# Nanobody variants against PqqD

The target is coenzyme PQQ synthesis protein D (PqqD) from Bacillota.

Target sequence: MKIKNGFAKRKIADSNIVVPVGRATNDFNGMITLNDSGSFFWDCLTHETTIDKVVEKVISEYDIDTETAKRDIEKFIKMLEDNNLLEK

Starting nanobody, numbered sequentially along the chain: QVQLQESGGGLVQAGGSLRLSCAASGYSISTVALAWYRQAPGKEREFVAAISSGGSTKYADSVKGRFTISRDNAKNTVYLQMNSLKPEDTAVYYCAAIYHSDSYKIKYWGQGTQVTVSS

Folding the sequences together gives this model.
Amino acid sequence: MKIKNGFAKRKIADSNIVVPVGRATNDFNGMITLNDSGSFFWDCLTHETTIDKVVEKVISEYDIDTETAKRDIEKFIKMLEDNNLLEK
Amino acid sequence: QVQLQESGGGLVQAGGSLRLSCAASGYSISTVALAWYRQAPGKEREFVAAISSGGSTKYADSVKGRFTISRDNAKNTVYLQMNSLKPEDTAVYYCAAIYHSDSYKIKYWGQGTQVTVSS
């Protein structure tokens, strides 16, 4: 799975702002604000990967348990799916 | 995908009233916060009013006591009742849907509806 092309992420103050660019503006009329963990999940998903690989990266970078990491990552992936941002 | 369509704008004399509607499609609004913003010519888009999924409301100081935001989840619609309108209320009014979680917040915009208040 991987995030579709056509989105720009920019750090503004303490937040990361994601907006569609080019053709993606026809498909998504909005913006996404990510905190640090959301930005990390986003970056892990910009290349072809799996949930298990993302979980491994998260627990290696953060002091949280595997179940909490998986739950948070699954919520994030569901958001991407609901907004048609994800290639499978 | 969420799509938002505003309606109810138009020309009204100062002291008059308008009711704006914002119909959502592609997603149920029952679990999201909804807001109205406005943008006058040559100005930045500014916050007007918001309503949480639980029904709590917040208003800009400039509209308190005159504007009322409400929601009808069965009709998938949010409303802005605007009373005692003033020329400075003239703007394009935008509906926004706000969905948030621990790691992200998403804001969706409508197309906007023009409100013109003549003196």
């Amino acid at each position: 799975m991987k995030i579709k092309n056509g989105f720009a992420k920019r750090k503004i103050a303490d937040s990361n702002i994601v907006v569609p660019v080019g053709r993606a503006t026809n498909d998504f009329n909005g913006m996404i604000t990510l905190n640090d963990s959301g930005s990390f999940f986003w970056d892990c998903l910009t290349h072809e990967t799996t949930i298990d690989k993302v979980v491994e990266k998260v627990i290696s970078e953060y002091d949280i348990d595997t179940e909490t990491a998986k739950r948070d990552i699954e919520k994030f992936i569901k958001m991407l799916e609901d907004n048609n941002l994800l290639e499978k | 995908q969420v799509q938002l369509q505003e309606s109810g704008g138009g020309l009204v004399q100062a002291g008059g009233s308008l009711r704006l509607s914002c119909a959502a499609s592609g997603y149920s609004i029952s679990t999201v916060a909804l807001a109205w913003y406005r943008q006058a010519p040559g100005k930045e888009r500014e916050f007007v009013a918001a309503i949480s999924s639980g029904g709590s409301t917040k208003y800009a100081d400039s509209v308190k006591g005159r504007f009322t935001i409400s929601r009808d989840n069965a009709k998938n619609t949010v409303y802005l009742q605007m009373n005692s309108l003033k020329p400075e209320d003239t703007a394009v009014y935008y509906c926004a849907a706000i969905y948030h979680s621990d790691s992200y917040k998403i804001k969706y915009w409508g197309q906007g509806t023009q409100v013109t208040v003549s003196s």

All structures and binding outcomes here are computational predictions, not experimental measurements.

## Variant 1: D102->Y and K105->N

Swapping D102->Y and K105->N in the nanobody's CDR3 loop leaves the ranking about level with the start. The backbone of Y102 hydrogen-bonds to target N35, and N105 pairs backbone to backbone with target T33. The starting nanobody cannot be placed reliably on PqqD, so there are no earlier contacts to compare. It remains the working design.

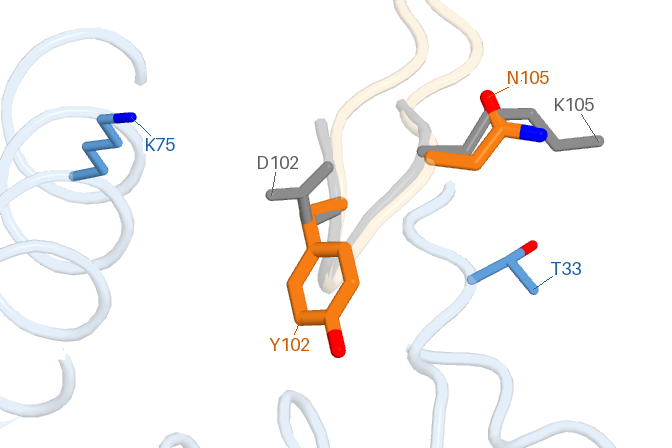
D102->Y and K105->N near target T33 and K75, with old side chains in gray, new ones in orange and target residues in blue. Throughout, dashed lines are the polar contacts of just the one model drawn; the text goes by what most predictions agree on, which may be fewer bonds.

## Variant 2: I106->M

The CDR3 swap I106->M ranks worse than the working design. A branched hydrophobic side chain becomes a longer, more flexible one, but neither complex is modelled with enough certainty for contacts to explain the drop. I106 stays.

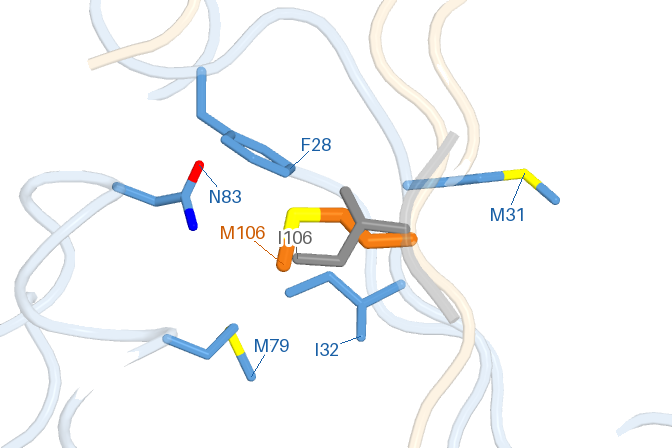
I106->M among target F28, M31, I32, M79 and N83.

## Variant 3: K105->L

K105->L is computed to be neutral. Trading a positive charge for a hydrophobic side chain leaves the nanobody's placement as uncertain as before, and the swap is not kept.

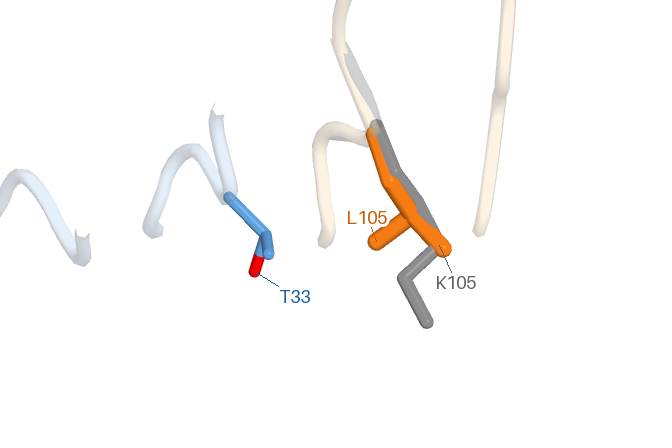
K105->L beside target T33.

## Variant 4: K107->M

K107->M, also in CDR3, is predicted to strengthen binding. The nanobody now takes up a defined position, with the backbone of M107 hydrogen-bonded to that of M31 in a target strand. Lysine has the same backbone groups, so the benefit presumably comes from an uncharged side chain sitting more comfortably beside this strand. M107 enters the working design.

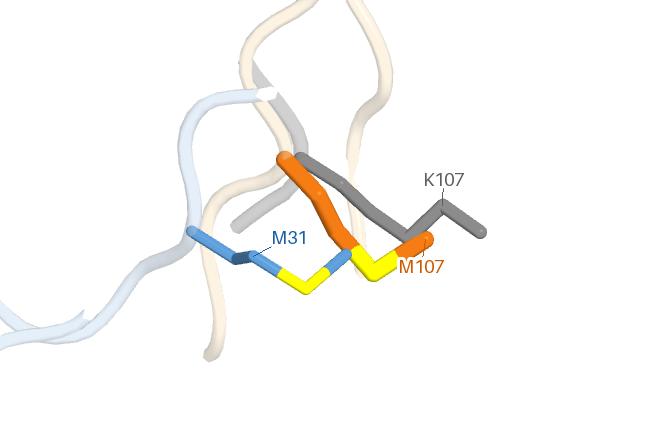
K107->M beside target M31.

## Variant 5: I106->R and M107->L

Together, I106->R and M107->L are predicted to be tolerated, without a gain. L107 keeps the backbone bond to target M31. R106 lies against target F28 and I32 as isoleucine does, probably through its aliphatic stem, and adds hydrogen bonds to target N83 and the N29 backbone.

Elsewhere, binder S103 gains contact with target F41, but binder D102 loses its salt bridge to target K75, and binder K105 and Y108 no longer rest on target T33 and F28, respectively. The gains and losses may cancel. Neither swap is kept.

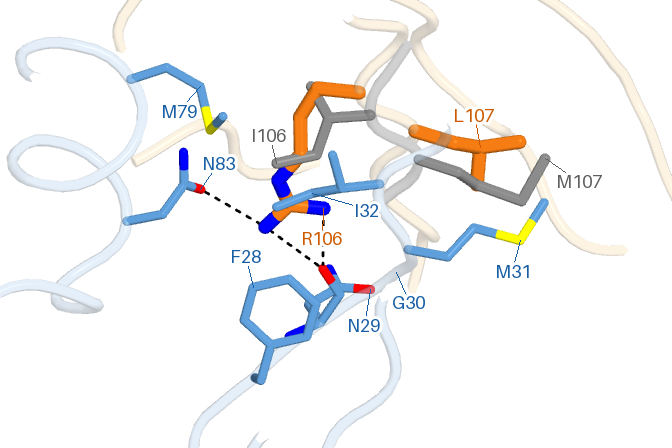
I106->R and M107->L with target F28 through I32, M79 and N83.

## Variant 6: S101->N, K105->L and I106->P

The combination of S101->N, K105->L and I106->P scores far below the working design and is dropped. Beforehand, S101 only grazes target K75, K105 pairs with the backbone of target T33 and leans on that residue, and I106 contacts target F28 and I32. Afterward, no reliable binding mode remains. Proline is a plausible cause, since it constrains the backbone and lacks an amide hydrogen in a stretch that pairs with a target strand, but its effect is not isolated.

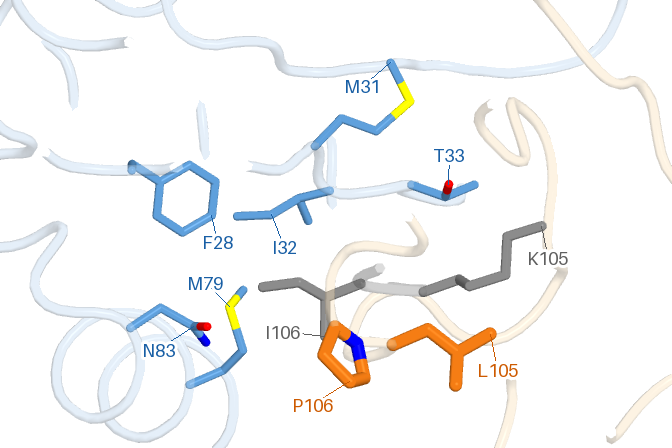
K105->L and I106->P with target F28, M31, I32, T33, M79 and N83.

## Variant 7: S103->P

With S103->P in CDR3, the ranking hardly moves. Proline preserves the backbone hydrogen bond to target N35, which suggests that the binder supplies the carbonyl to that bond. Binder I106 gains contact with target M79, while the salt bridge from binder D102 to target K75 disappears. The working design is unchanged.

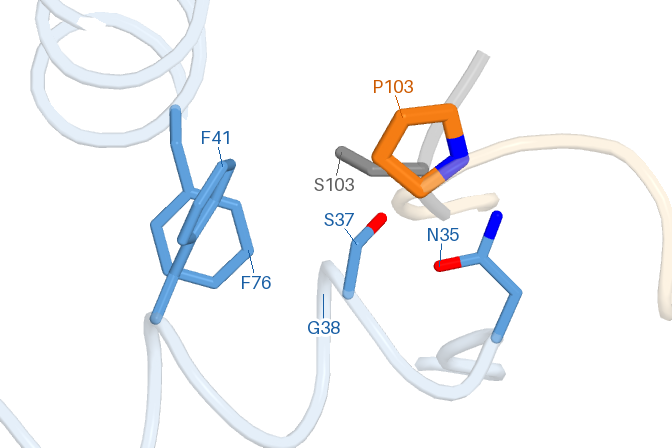
S103->P near target N35, S37, G38, F41 and F76.

## Variant 8: S103->T

S103->T scores on a par with the working design. Both small hydroxyl residues make the same backbone bond to target N35, and threonine's extra methyl group finds no new partner. The swap is set aside.

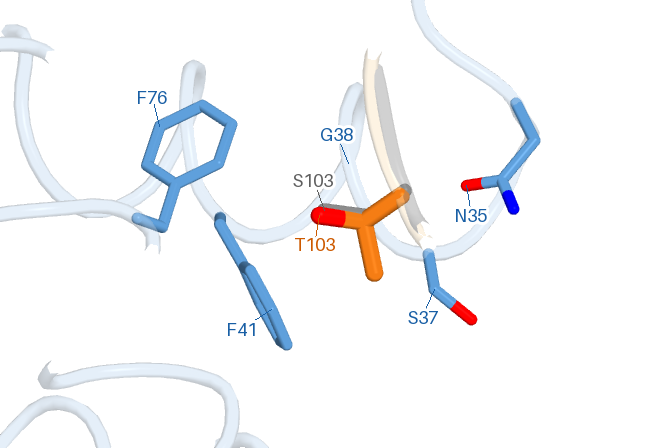
S103->T near target N35, S37, G38, F41 and F76.

## Variant 9: D102->K and S103->H

The pair D102->K and S103->H is computed to be favorable. Both positions keep their backbone bonds to target N35. Reversing the charge at 102 moves its salt bridge from target K75 to D72, about a turn away on the same helix.

H103 reaches farther than serine, hydrogen-bonding to target S37 and D72 and resting against F41 and D72. A ring with polar nitrogens seems well suited to this mixed aromatic and polar patch, although the credit cannot be divided between the swaps. Both are carried forward.

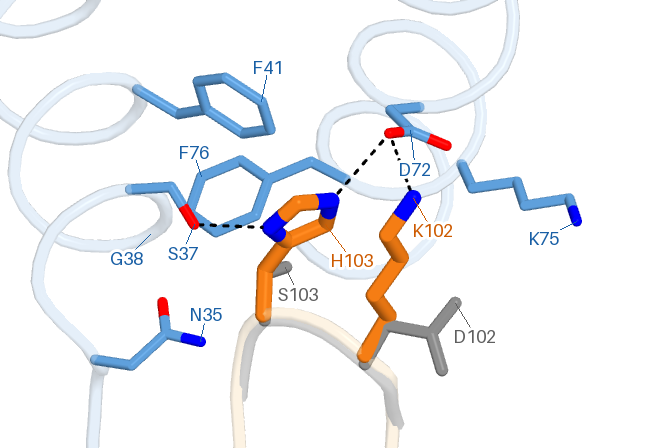
D102->K and S103->H with target N35, S37, F41, D72 and K75.

## Variant 10: K105->S

K105->S makes no appreciable difference to predicted binding. Serine gives up lysine's packing against target T33 but holds the backbone bond to it, suggesting that the main chain matters more here than the long side chain. This variant is not adopted.

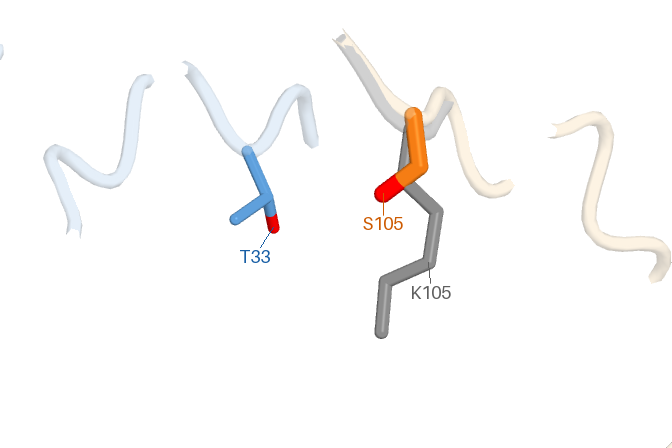
K105->S beside target T33.

## Variant 11: Y104->L

The CDR3 swap Y104->L ranks about even with the working design. Leucine covers the same target helix residues as tyrosine, F76 and M79, so hydrophobic bulk appears sufficient without a ring or hydroxyl. Nearby, binder H103 shifts its packing from target D72 to F76, binder I106 gains target N83, and framework W109 stops packing against target N29. Y104 stays.

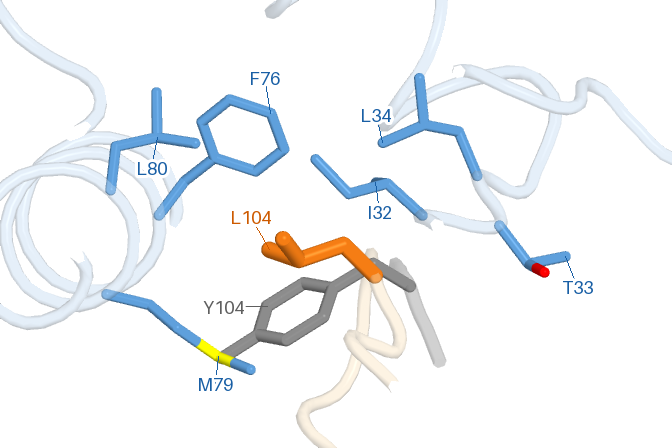
Y104->L among target I32, T33, L34, F76, M79 and L80.

## Variant 12: Y104->Q, I106->R and Y108->F

Combining Y104->Q, I106->R and Y108->F is predicted to be severely damaging. In the working design, Y104 lies on target F76 and M79, I106 on target F28, I32 and M79, and Y108 on target F28 and N83, with a hydrogen bond to N83. The variant cannot be positioned with confidence.

Glutamine and arginine bring polar groups onto a largely hydrophobic surface, and phenylalanine lacks tyrosine's hydroxyl. Since R106 is tolerated in variant 5, the loss may reflect the other swaps or their combined burden. None is kept.

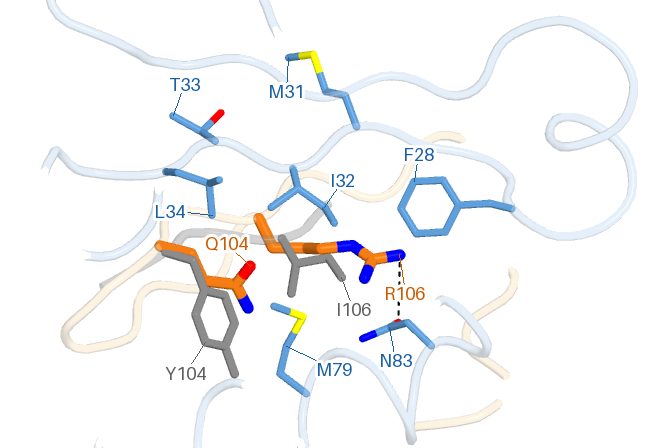
Y104->Q and I106->R with target F28, M31 through L34, M79 and N83.

## Variant 13: H100->T, K105->S and M107->Y

The variant carrying H100->T, K105->S and M107->Y scores above the working design. CDR3 position 100 has no persistent target contact with either residue, and S105 again keeps the backbone bond to target T33 while losing the packing there. Y107 retains the backbone bond to target M31 and now lies across M31 and T33, and binder W109 also gains contact with M31.

The broad tyrosine ring may cover strand surface that the shorter residue at 105 leaves open. K105->S alone is neutral, but the separate contributions in this combination are unknown. All three swaps join the working design.

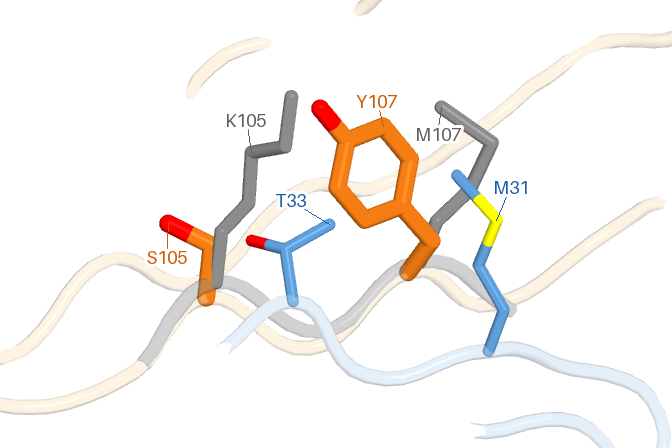
K105->S and M107->Y beside target M31 and T33.

## Variant 14: V32->A

V32->A in the nanobody's CDR1 is predicted to be advantageous. Neither valine nor alanine touches the target consistently, so contacts do not explain the gain. An indirect effect on how the binder's loops settle is possible. A32 is carried forward.

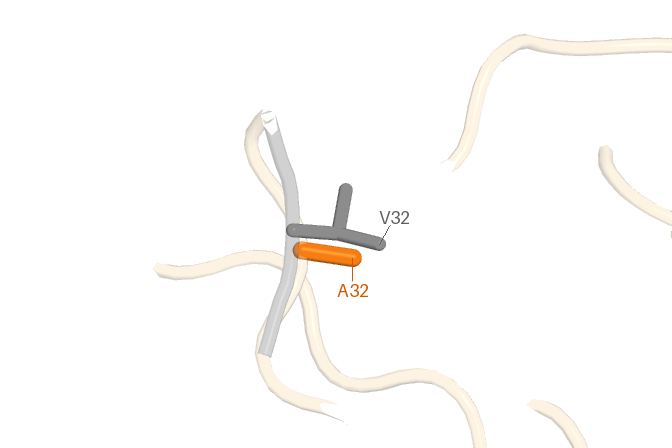
V32->A in the nanobody, with no target residue close enough to be drawn.

## Variant 15: Y104->F, S105->D and Y107->I

Y104->F, S105->D and Y107->I are together computed to be unfavorable. F104 still meets target F76 and M79, and D105 and I107 keep the backbone bonds to target T33 and M31. However, I107 covers M31 without tyrosine's reach to T33, and binder W109 loses its packing against target N29. Reduced coverage could account for the decline, as could aspartate's poor fit to strand geometry. The working design takes none of these swaps.

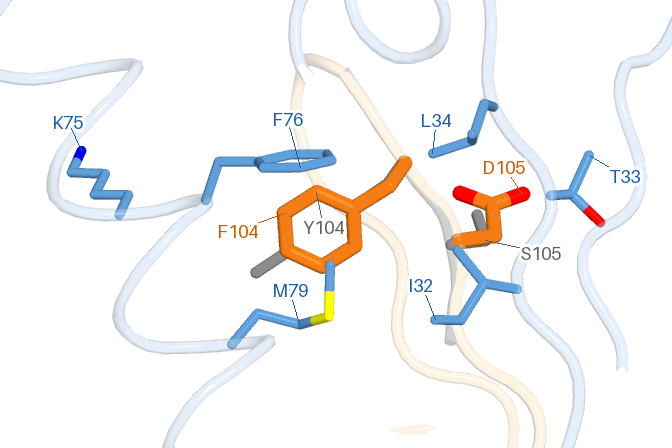
Y104->F and S105->D with target I32, T33, L34, K75, F76 and M79.

## Variant 16: I106->N

I106->N is predicted to weaken binding sharply. Isoleucine spans target F28, I32 and M79, whereas asparagine reaches only M79, and binder Y108 also loses contact with target F28. A short polar side chain apparently cannot supply the nonpolar surface that isoleucine, or the stem of arginine, offers this patch. I106 is retained.

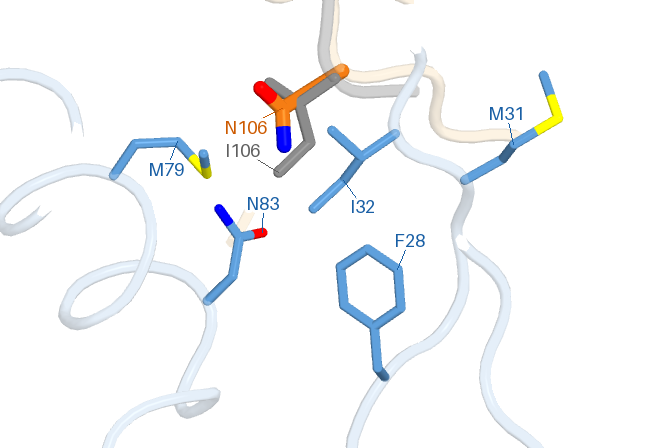
I106->N among target F28, M31, I32, M79 and N83.

## Variant 17: H103->Y

H103->Y is predicted to be tolerated, ranking alongside the working design. Tyrosine preserves the backbone bond to target N35, the hydrogen bond to D72 and the packing against F41 and D72. It exchanges the hydrogen bond to target S37 for close contact with S37 and G38. Either polar ring seems to fit, and H103 stays.

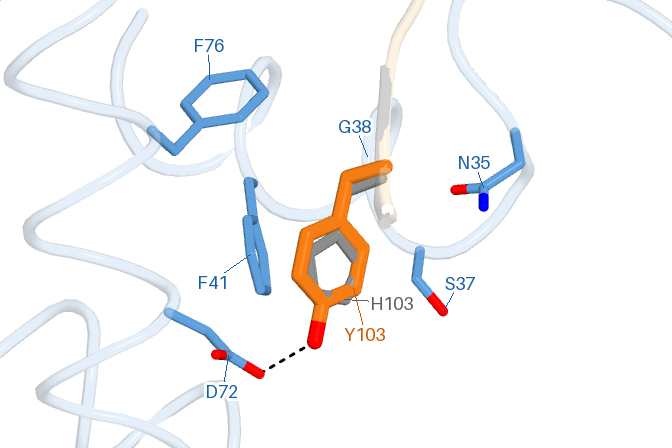
H103->Y near target N35, S37, G38, F41, D72 and F76.

## The final design and what PqqD wants from a binder

The best design overall is variant 14, which ranks far better than the start and has a confidently predicted interface. Relative to the start, it carries V32->A, H100->T, D102->K, S103->H, K105->S and K107->Y.

Final sequence: QVQLQESGGGLVQAGGSLRLSCAASGYSISTAALAWYRQAPGKEREFVAAISSGGSTKYADSVKGRFTISRDNAKNTVYLQMNSLKPEDTAVYYCAAIYTSKHYSIYYWGQGTQVTVSS

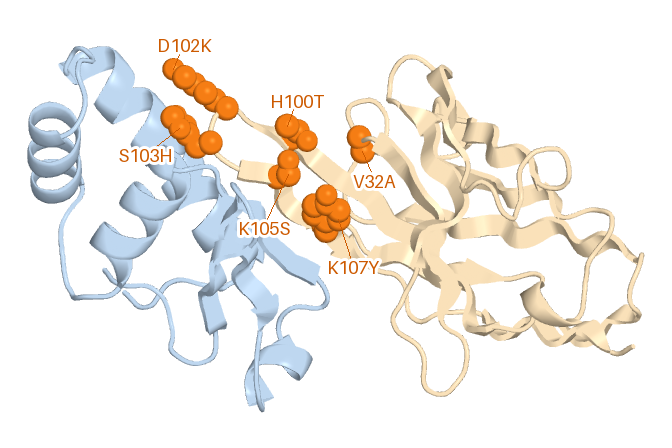
The final complex, with PqqD in pale blue, the nanobody in pale orange and side chains that differ from the start as orange spheres.

The predictions favor an extended CDR3 running along a target strand, with binder positions 102 to 109 carrying the interface. The backbones of H103, S105, Y107 and framework W109 pair with those of target N35, T33, M31 and N29, respectively, and W109 also rests on target N29 and G30.

Between these anchors, the models favor substantial nonpolar surface. Tyrosine or leucine at 104 covers target F76 and M79, isoleucine at 106 spans target F28, I32 and M79, and tyrosine at 108 meets target F28 while hydrogen-bonding to N83. At 107, methionine is preferred to lysine, and the best-ranked combination places tyrosine over target M31 and T33, next to a small serine at 105. Near target D72, the favored arrangement is lysine at 102 with a hydrogen-bonding ring, histidine or tyrosine, at 103. Alanine at binder position 32 is also favored, without an evident contact.

The predictions argue most directly against a short polar residue at 106. On the less specific evidence of combined swaps, they also disfavor proline at 106, polar replacements at 104 and 106 together, and aspartate at 105 alongside a smaller side chain at 107.